A minibinder against a Lachnospiraceae GNAT family acetyltransferase

This site on a GNAT family acetyltransferase from Lachnospiraceae poses a problem of mixed chemistry. An aromatic ring lies among small polar side chains, charges of both signs and accessible backbone, and a binder has to cover nonpolar surface while finding partners for the polar groups it takes away from water. All structures and effects on binding here are computed predictions, and none is measured.

Target sequence: MIRKEEISYNFIQKEPQTGSYQGMRYYLTKKGDQLSATVYPDKFCYVKTPEEQKVTREFPNTPESMPELIRWLNEQHEKGRY

Starting binder, 81 residues: GEYYLEPDDDGIRYVKPVDESGEPRVVIFREKDRLLVRVGDESVFAPAKSPRIRRMLEDALRRYEPPEEVREIIRRILSRQ

Co-folded model of the target and the binder:
Amino acid sequence: MIRKEEISYNFIQKEPQTGSYQGMRYYLTKKGDQLSATVYPDKFCYVKTPEEQKVTREFPNTPESMPELIRWLNEQHEKGRY
Amino acid sequence: GEYYLEPDDDGIRYVKPVDESGEPRVVIFREKDRLLVRVGDESVFAPAKSPRIRRMLEDALRRYEPPEEVREIIRRILSRQ
């Protein structure tokens, strides 16, 4: 599973954080007062991945959102076809 | 443009050479004893002395022919391992 120690809230404030877990890739970015988390198949990079293959959820942009964001990533991996 | 944070800062360290698409090829970010290293579309956030971080930094030197300033930052980090 994706662990909280693998993701940096502070880095996301400056740059998108990308990563992968067992066939699922994720792209975590700040959009103003929101955090945006996108998951997609581990085949192409974020930019090259067709939008219909991306699943996105937004969270309030605060450190307190990180547990739910990470839980959501793991839920997407568990229920998705990765 | 490129942004390079001084490698001796205890805070955020940031090496960002810009490729032809405007995306950074190498990003290095320090948070306490951990580093986030991104090379292309791959990234690792792990303890600075971990084998995963070493491998990523060595890949950055090998794969991208980074500018001398970036290479010196990477070598300095590797020398602390």

The starting binder presents a sheet to the target. Its Val27, Phe29 and Leu36 surround target Phe11, and its Phe45 lies along target residues 6 to 8. Salt bridges join binder Lys16 to target Glu15 and binder Glu42 to target Arg25. Each mutant is made from, and compared with, the best design so far, called the parent.

1. Asp41→Gly removes the side chain of a binder loop residue whose backbone hydrogen-bonds to target Arg25. The mutant is inferior by the score and is dropped. Gly41 only grazes Arg25, both salt bridges disappear, and binder Tyr14 leaves target Lys14. Glycine could make the same backbone bond, so the likely cost is a looser loop.

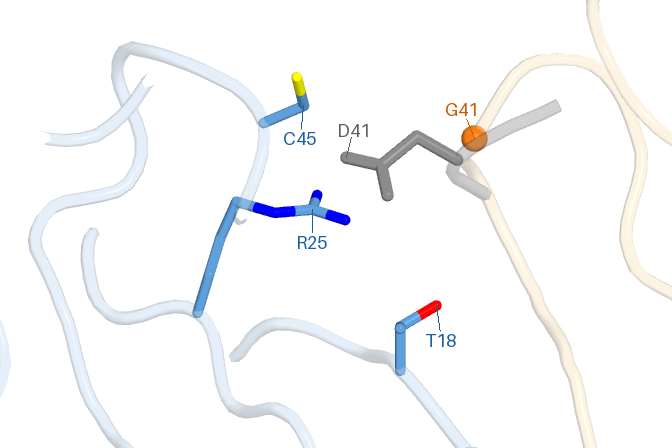
Asp41→Gly beside target Thr18, Arg25 and Cys45, with the old side chain gray, the new one orange and target residues blue. Throughout, dashed lines are the polar contacts of just the one model drawn; the text counts only contacts that most of the models share.

2. Val27→Ile adds one carbon to a side chain in the binder's third strand that rests against target Phe11. By the score this mutant is superior, and it becomes the parent. Ile27 keeps the ring contact and also reaches target Glu15, probably filling a little spare room while retaining the beta branching that suits a strand.

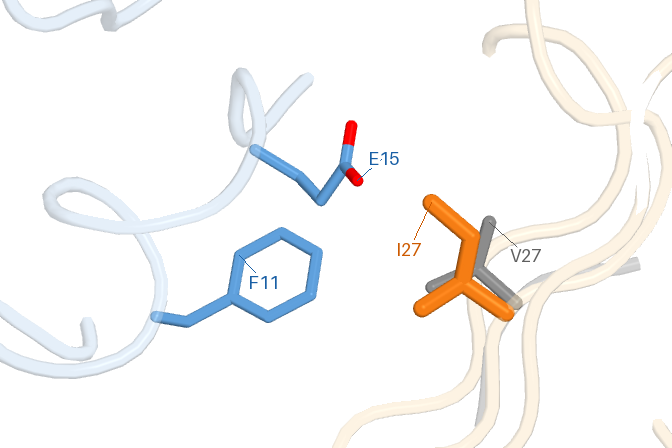
Val27→Ile with target Phe11 and Glu15.

3. Arg34→Lys, Glu42→Asp and Arg52→Ser come together. In the parent, Arg34 in the fourth strand hydrogen-bonds to the backbone of target Glu5, Glu42 in the fifth pairs with target Arg25, and Arg52 in the first helix brushes target Glu6. The combination scores as superior, and all three changes are kept. Lys34 and Asp42 preserve those bonds with shorter side chains, while Ser52 has no lasting target contact. The contacts do not explain the gain, and no single change can be credited.

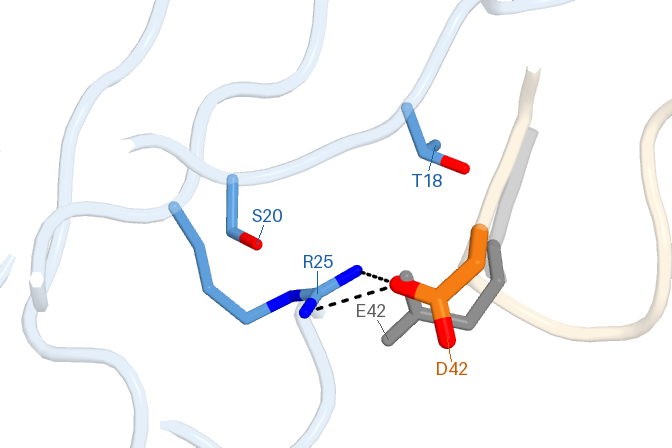
Glu42→Asp with target Thr18, Ser20 and Arg25.

4. Leu36→His changes a fourth-strand residue lying against target Phe11 and Gln17. The result is far inferior by the score, so leucine stays. The binder can no longer be placed on the target with confidence. A rigid, polar ring is probably a poor substitute for an aliphatic side chain beside Phe11.

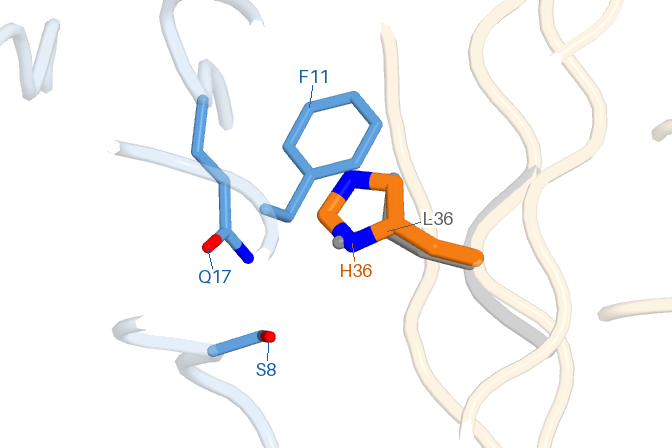
Leu36→His with target Ser8, Phe11 and Gln17.

5. Asp41→Glu lengthens the loop residue, which in this parent touches target Cys45 and bonds through its backbone to target Thr18 and Arg25. The score is essentially unchanged, and the parent stands. Glu41 keeps these contacts and adds a hydrogen bond to the backbone of target Tyr46. That extra bond seems to count for little, consistent with a position that works mainly through its backbone.

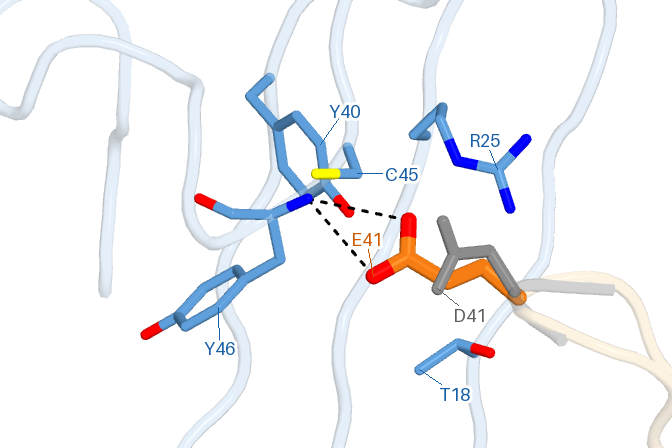
Asp41→Glu with target Thr18, Arg25, Cys45 and Tyr46.

6. Phe29→Glu, Phe45→Ile and Lys49→Arg are combined. Binder Phe29, in the third strand, covers target Asn10, Phe11 and Lys14; Phe45, in the fifth, covers target Glu6, Ile7 and Ser8; and the loop residue Lys49 has no regular partner on the target. This mutant is far inferior by the score and is discarded. No reliable binding arrangement emerges. Removing two rings and putting a charge beside Phe11 plausibly breaks up the packing, though the effects cannot be separated.

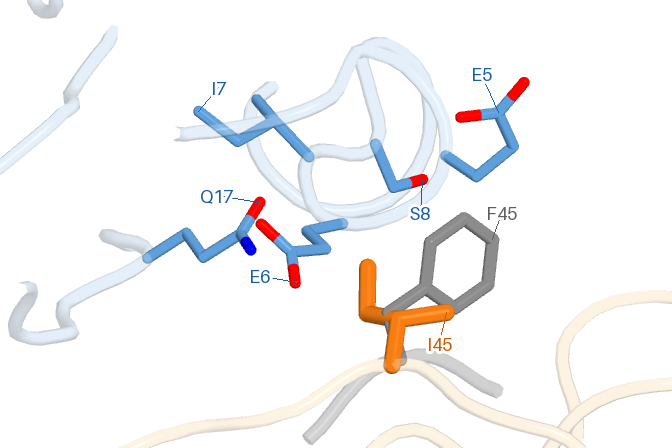
Phe45→Ile with target Glu6, Ile7, Ser8 and Gln17.

7. Pro17→Ser alters a residue of the binder's second strand that makes no sustained contact with the target. The score rates the mutant far superior, making it the new parent. Ser17 has no sustained contact either, but binder Glu6 gains a salt bridge to target Lys14, while binder Asp41 leaves target Cys45. The effect appears indirect. Proline restricts the backbone and lacks an amide hydrogen, so replacing it may let the sheet settle more favorably against the target.

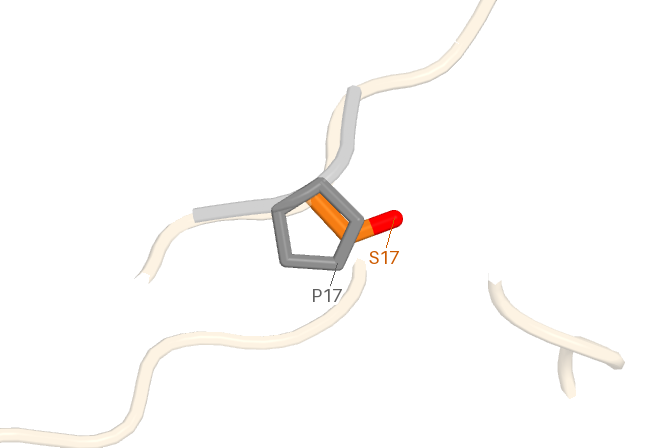
Pro17→Ser, with no target residue near enough to draw.

8. Asp42→Trp puts a large aromatic group in place of the binder acid paired with target Arg25. It proves inferior by the score, and Asp42 is retained. The indole only skims Thr18, Ser20, Arg25 and Asp42 of the target. Binder Ser43 loses its backbone-to-backbone bond with Thr18, although binder Asp41 regains target Cys45. Glancing contacts apparently cannot repay a salt bridge and a bond between strands.

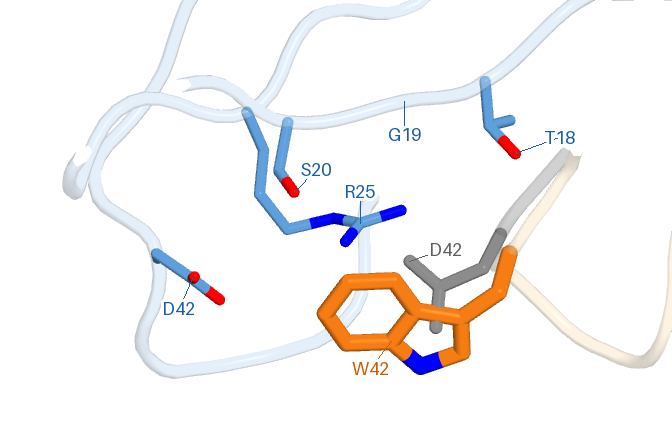
Binder Asp42→Trp with target Thr18, Ser20, Arg25 and Asp42.

9. Phe29→Trp, Glu31→Arg and Phe45→Asp replace the rings covering target Phe11 and Ile7, along with a third-strand acid that hydrogen-bonds to target Ser8 and Asn10. By the score the trio is greatly inferior, and none is kept. The binder's placement becomes uncertain. Crowding at 29, lost hydrogen-bond acceptors at 31 and lost packing at 45 could each contribute.

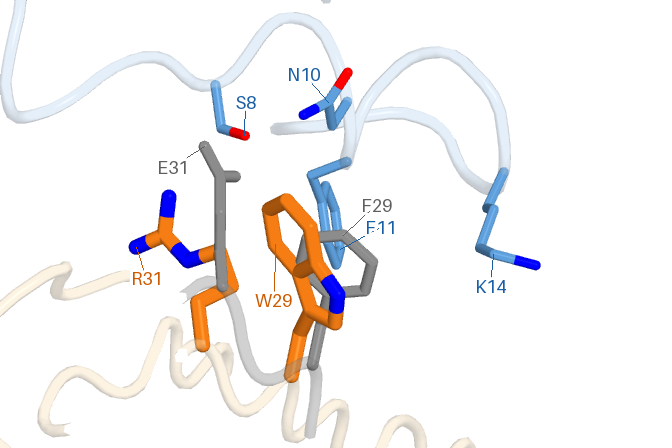
Phe29→Trp and Glu31→Arg with target Ser8, Asn10, Phe11 and Lys14.

10. Leu36→Phe enlarges the binder side chain against target Phe11 and Gln17 while keeping it nonpolar. The mutant scores as far inferior, leaving the parent in place. Phe36 touches both residues, but three links go elsewhere: binder Arg38 to the backbone of target Pro16, binder Asp41 to target Thr18, and binder Asp42 to target Arg25. The ring may wedge the surfaces apart, which suggests that shape also matters for histidine here.

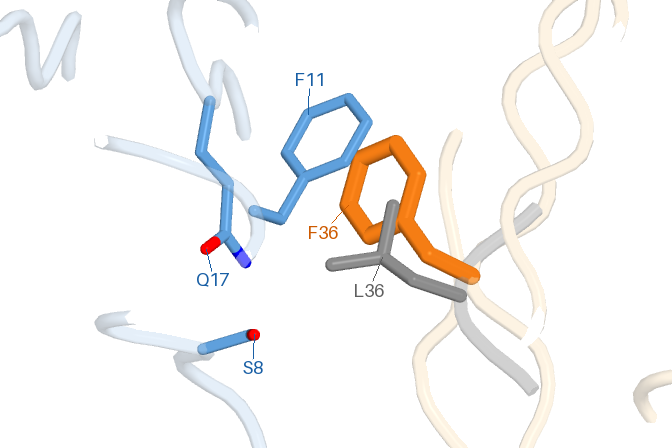
Leu36→Phe with target Ser8, Phe11 and Gln17.

11. Glu31→Met substitutes a nonpolar chain of similar length for the binder acid bonded to target Ser8 and Asn10. This change is inferior by a wide margin in the score and is set aside. Met31 still leans on Asn10 but makes neither hydrogen bond, so those bonds seem to be the main contribution of this position.

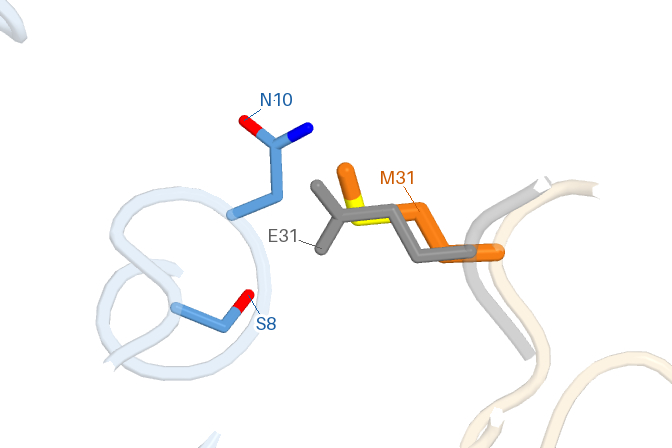
Glu31→Met with target Ser8 and Asn10.

12. Glu31→Asp shortens that same partner of target Ser8 and Asn10 by one carbon. Mutant and parent are about level by the score, and Glu31 remains. Aspartate makes both hydrogen bonds and keeps the packing against Asn10. Taken with methionine, this suggests that the carboxylate matters more than the length of its tether.

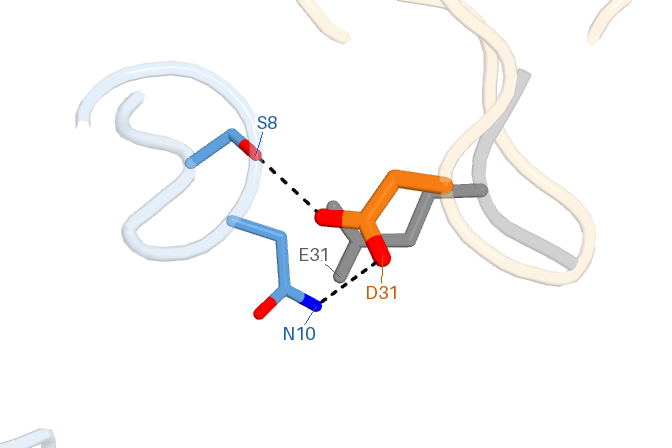
Glu31→Asp with target Ser8 and Asn10.

13. Lys16→Asp reverses the charge of a second-strand residue that lies along target Glu15 and forms a salt bridge with it. The score puts this mutant far below the parent, which keeps its lysine. Asp16 has no stable target contact. Binder Glu6 and Tyr14 also lose their hold on target Lys14, and Tyr14 its hydrogen bond to Glu15. Repulsion from Glu15 probably pushes this side of the sheet away.

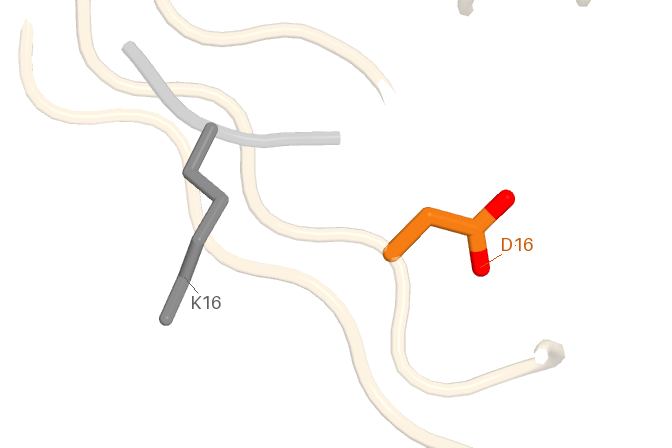
Lys16→Asp, with the old binder laid onto the new pose and no target residue near enough to draw.

14. Leu36→Lys, Asp42→Asn and Phe45→Tyr change the binder's contacts with target Phe11 and Gln17, with Arg25, and with residues 6 to 8, respectively. Together they are far inferior by the score and are not carried forward. The predicted complex is too uncertain to read. A charge in the nonpolar center is a likely cause, but the neutralized acid and added hydroxyl may share the cost.

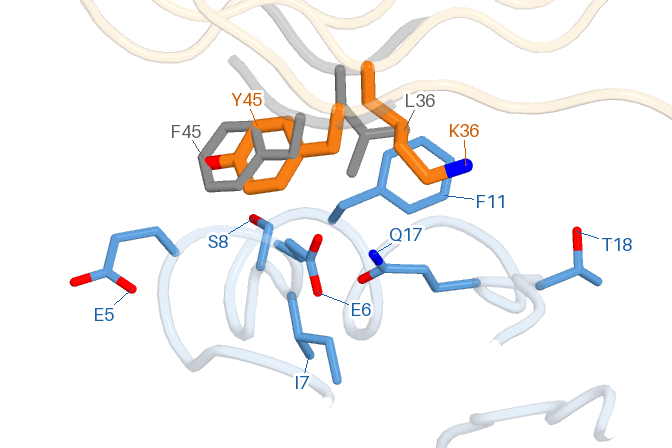
Phe45→Tyr and Leu36→Lys with target Glu6, Ile7, Ser8, Phe11 and Gln17.

15. Tyr14→Arg, Lys34→Leu and Leu36→Tyr arrive as a set. Binder Tyr14, in the second strand, lies on target Lys14 and Glu15 and hydrogen-bonds to the latter; Lys34 bonds to the backbone of target Glu5; and Leu36 meets target Phe11 and Gln17. The mutant is much inferior by the score, so the parent continues. No dependable docking is predicted. Tyrosine may crowd position 36 as phenylalanine seems to, although the other changes also remove interacting groups.

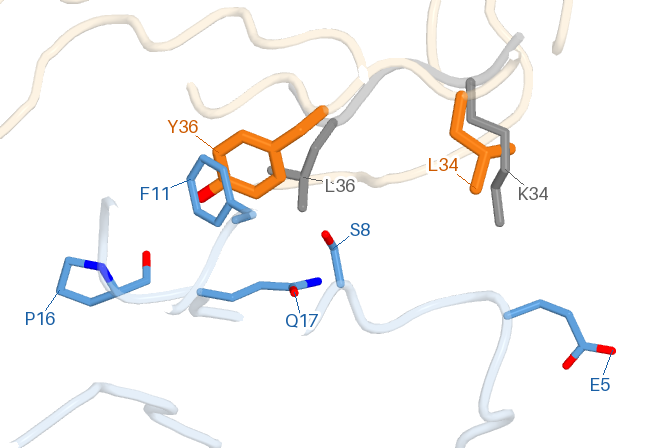
Leu36→Tyr and Lys34→Leu, laid onto the parent's pose, with target Glu5, Phe11 and Gln17.

16. Glu31→Asp, Leu36→Val and Asp42→Lys alter the binder's partners for target Ser8 and Asn10, for Phe11 and Gln17, and for Arg25. On the score this set is far inferior, and it is dropped. Asp31 keeps its bonds, but Val36 reaches only Phe11, Lys42 merely brushes target Thr18, and binder Ser43 loses its backbone pairing with Thr18. Since Asp31 alone is neutral, suspicion falls on the smaller residue at 36, the positive charge near Arg25, or both.

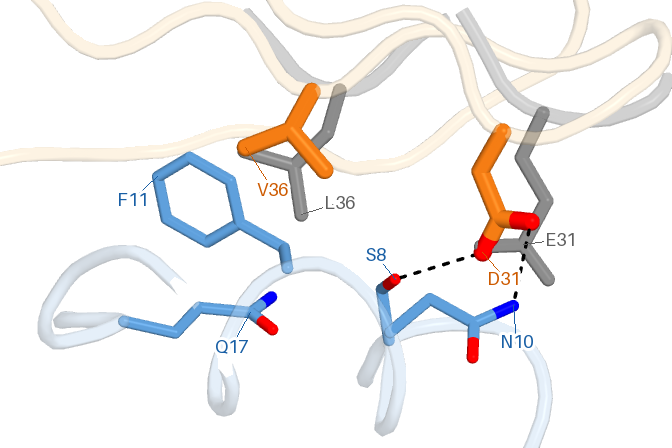
Glu31→Asp and Leu36→Val with target Ser8, Asn10, Phe11 and Gln17.

17. Gly40→Leu adds a side chain at a binder loop position in faint contact with target Thr18. The mutant is far inferior by the score, and glycine stays. With no trustworthy placement, contacts cannot explain the loss. The turn may need a backbone conformation that favors glycine, or it may lack room for leucine.

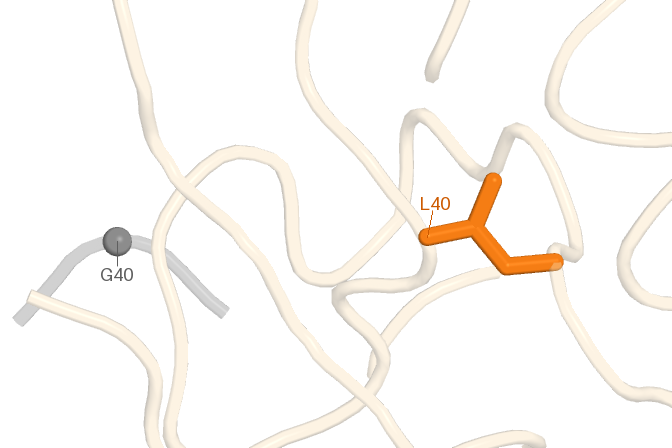
Gly40→Leu, laid onto the parent's pose, with no target residue near enough to draw.

The best design is mutant 7, which carries Pro17→Ser, Val27→Ile, Arg34→Lys, Glu42→Asp and Arg52→Ser. It is far superior to the start by the score, and its interface is predicted with confidence.

Final binder: GEYYLEPDDDGIRYVKSVDESGEPRVIIFREKDKLLVRVGDDSVFAPAKSPSIRRMLEDALRRYEPPEEVREIIRRILSRQ

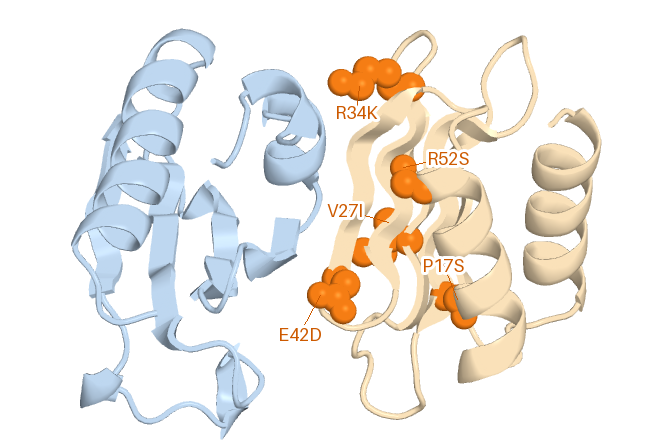
The whole final complex, with the target pale blue, the binder pale orange and side chains that differ from the start as orange spheres.

For this target, the predictions favor a sheet with a closely fitted nonpolar center: binder Ile27, Phe29 and Leu36 around target Phe11, and Phe45 along target residues 6 to 8. Leucine at 36 is strongly preferred to histidine or phenylalanine. The case for the binder's two phenylalanines is less direct, since they change only in combinations.

Around that center, the predictions favor complementary polar groups. These are an acid of either length at binder position 31 for target Ser8 and Asn10, a positive side chain at 16 for target Glu15, and an acid at 42 for target Arg25. Binder Glu6 and Tyr14 engage target Lys14, while binder Lys34, Arg38 and Ser43 bond to the target's backbone.

The binder's own backbone appears to matter too, with serine favored over proline at 17, glycine over leucine at 40, and aspartate or glutamate over glycine at 41. Predicted binding suffers with a ring at 36, a nonpolar replacement for the acid at 31 or 42, or a negative charge facing target Glu15.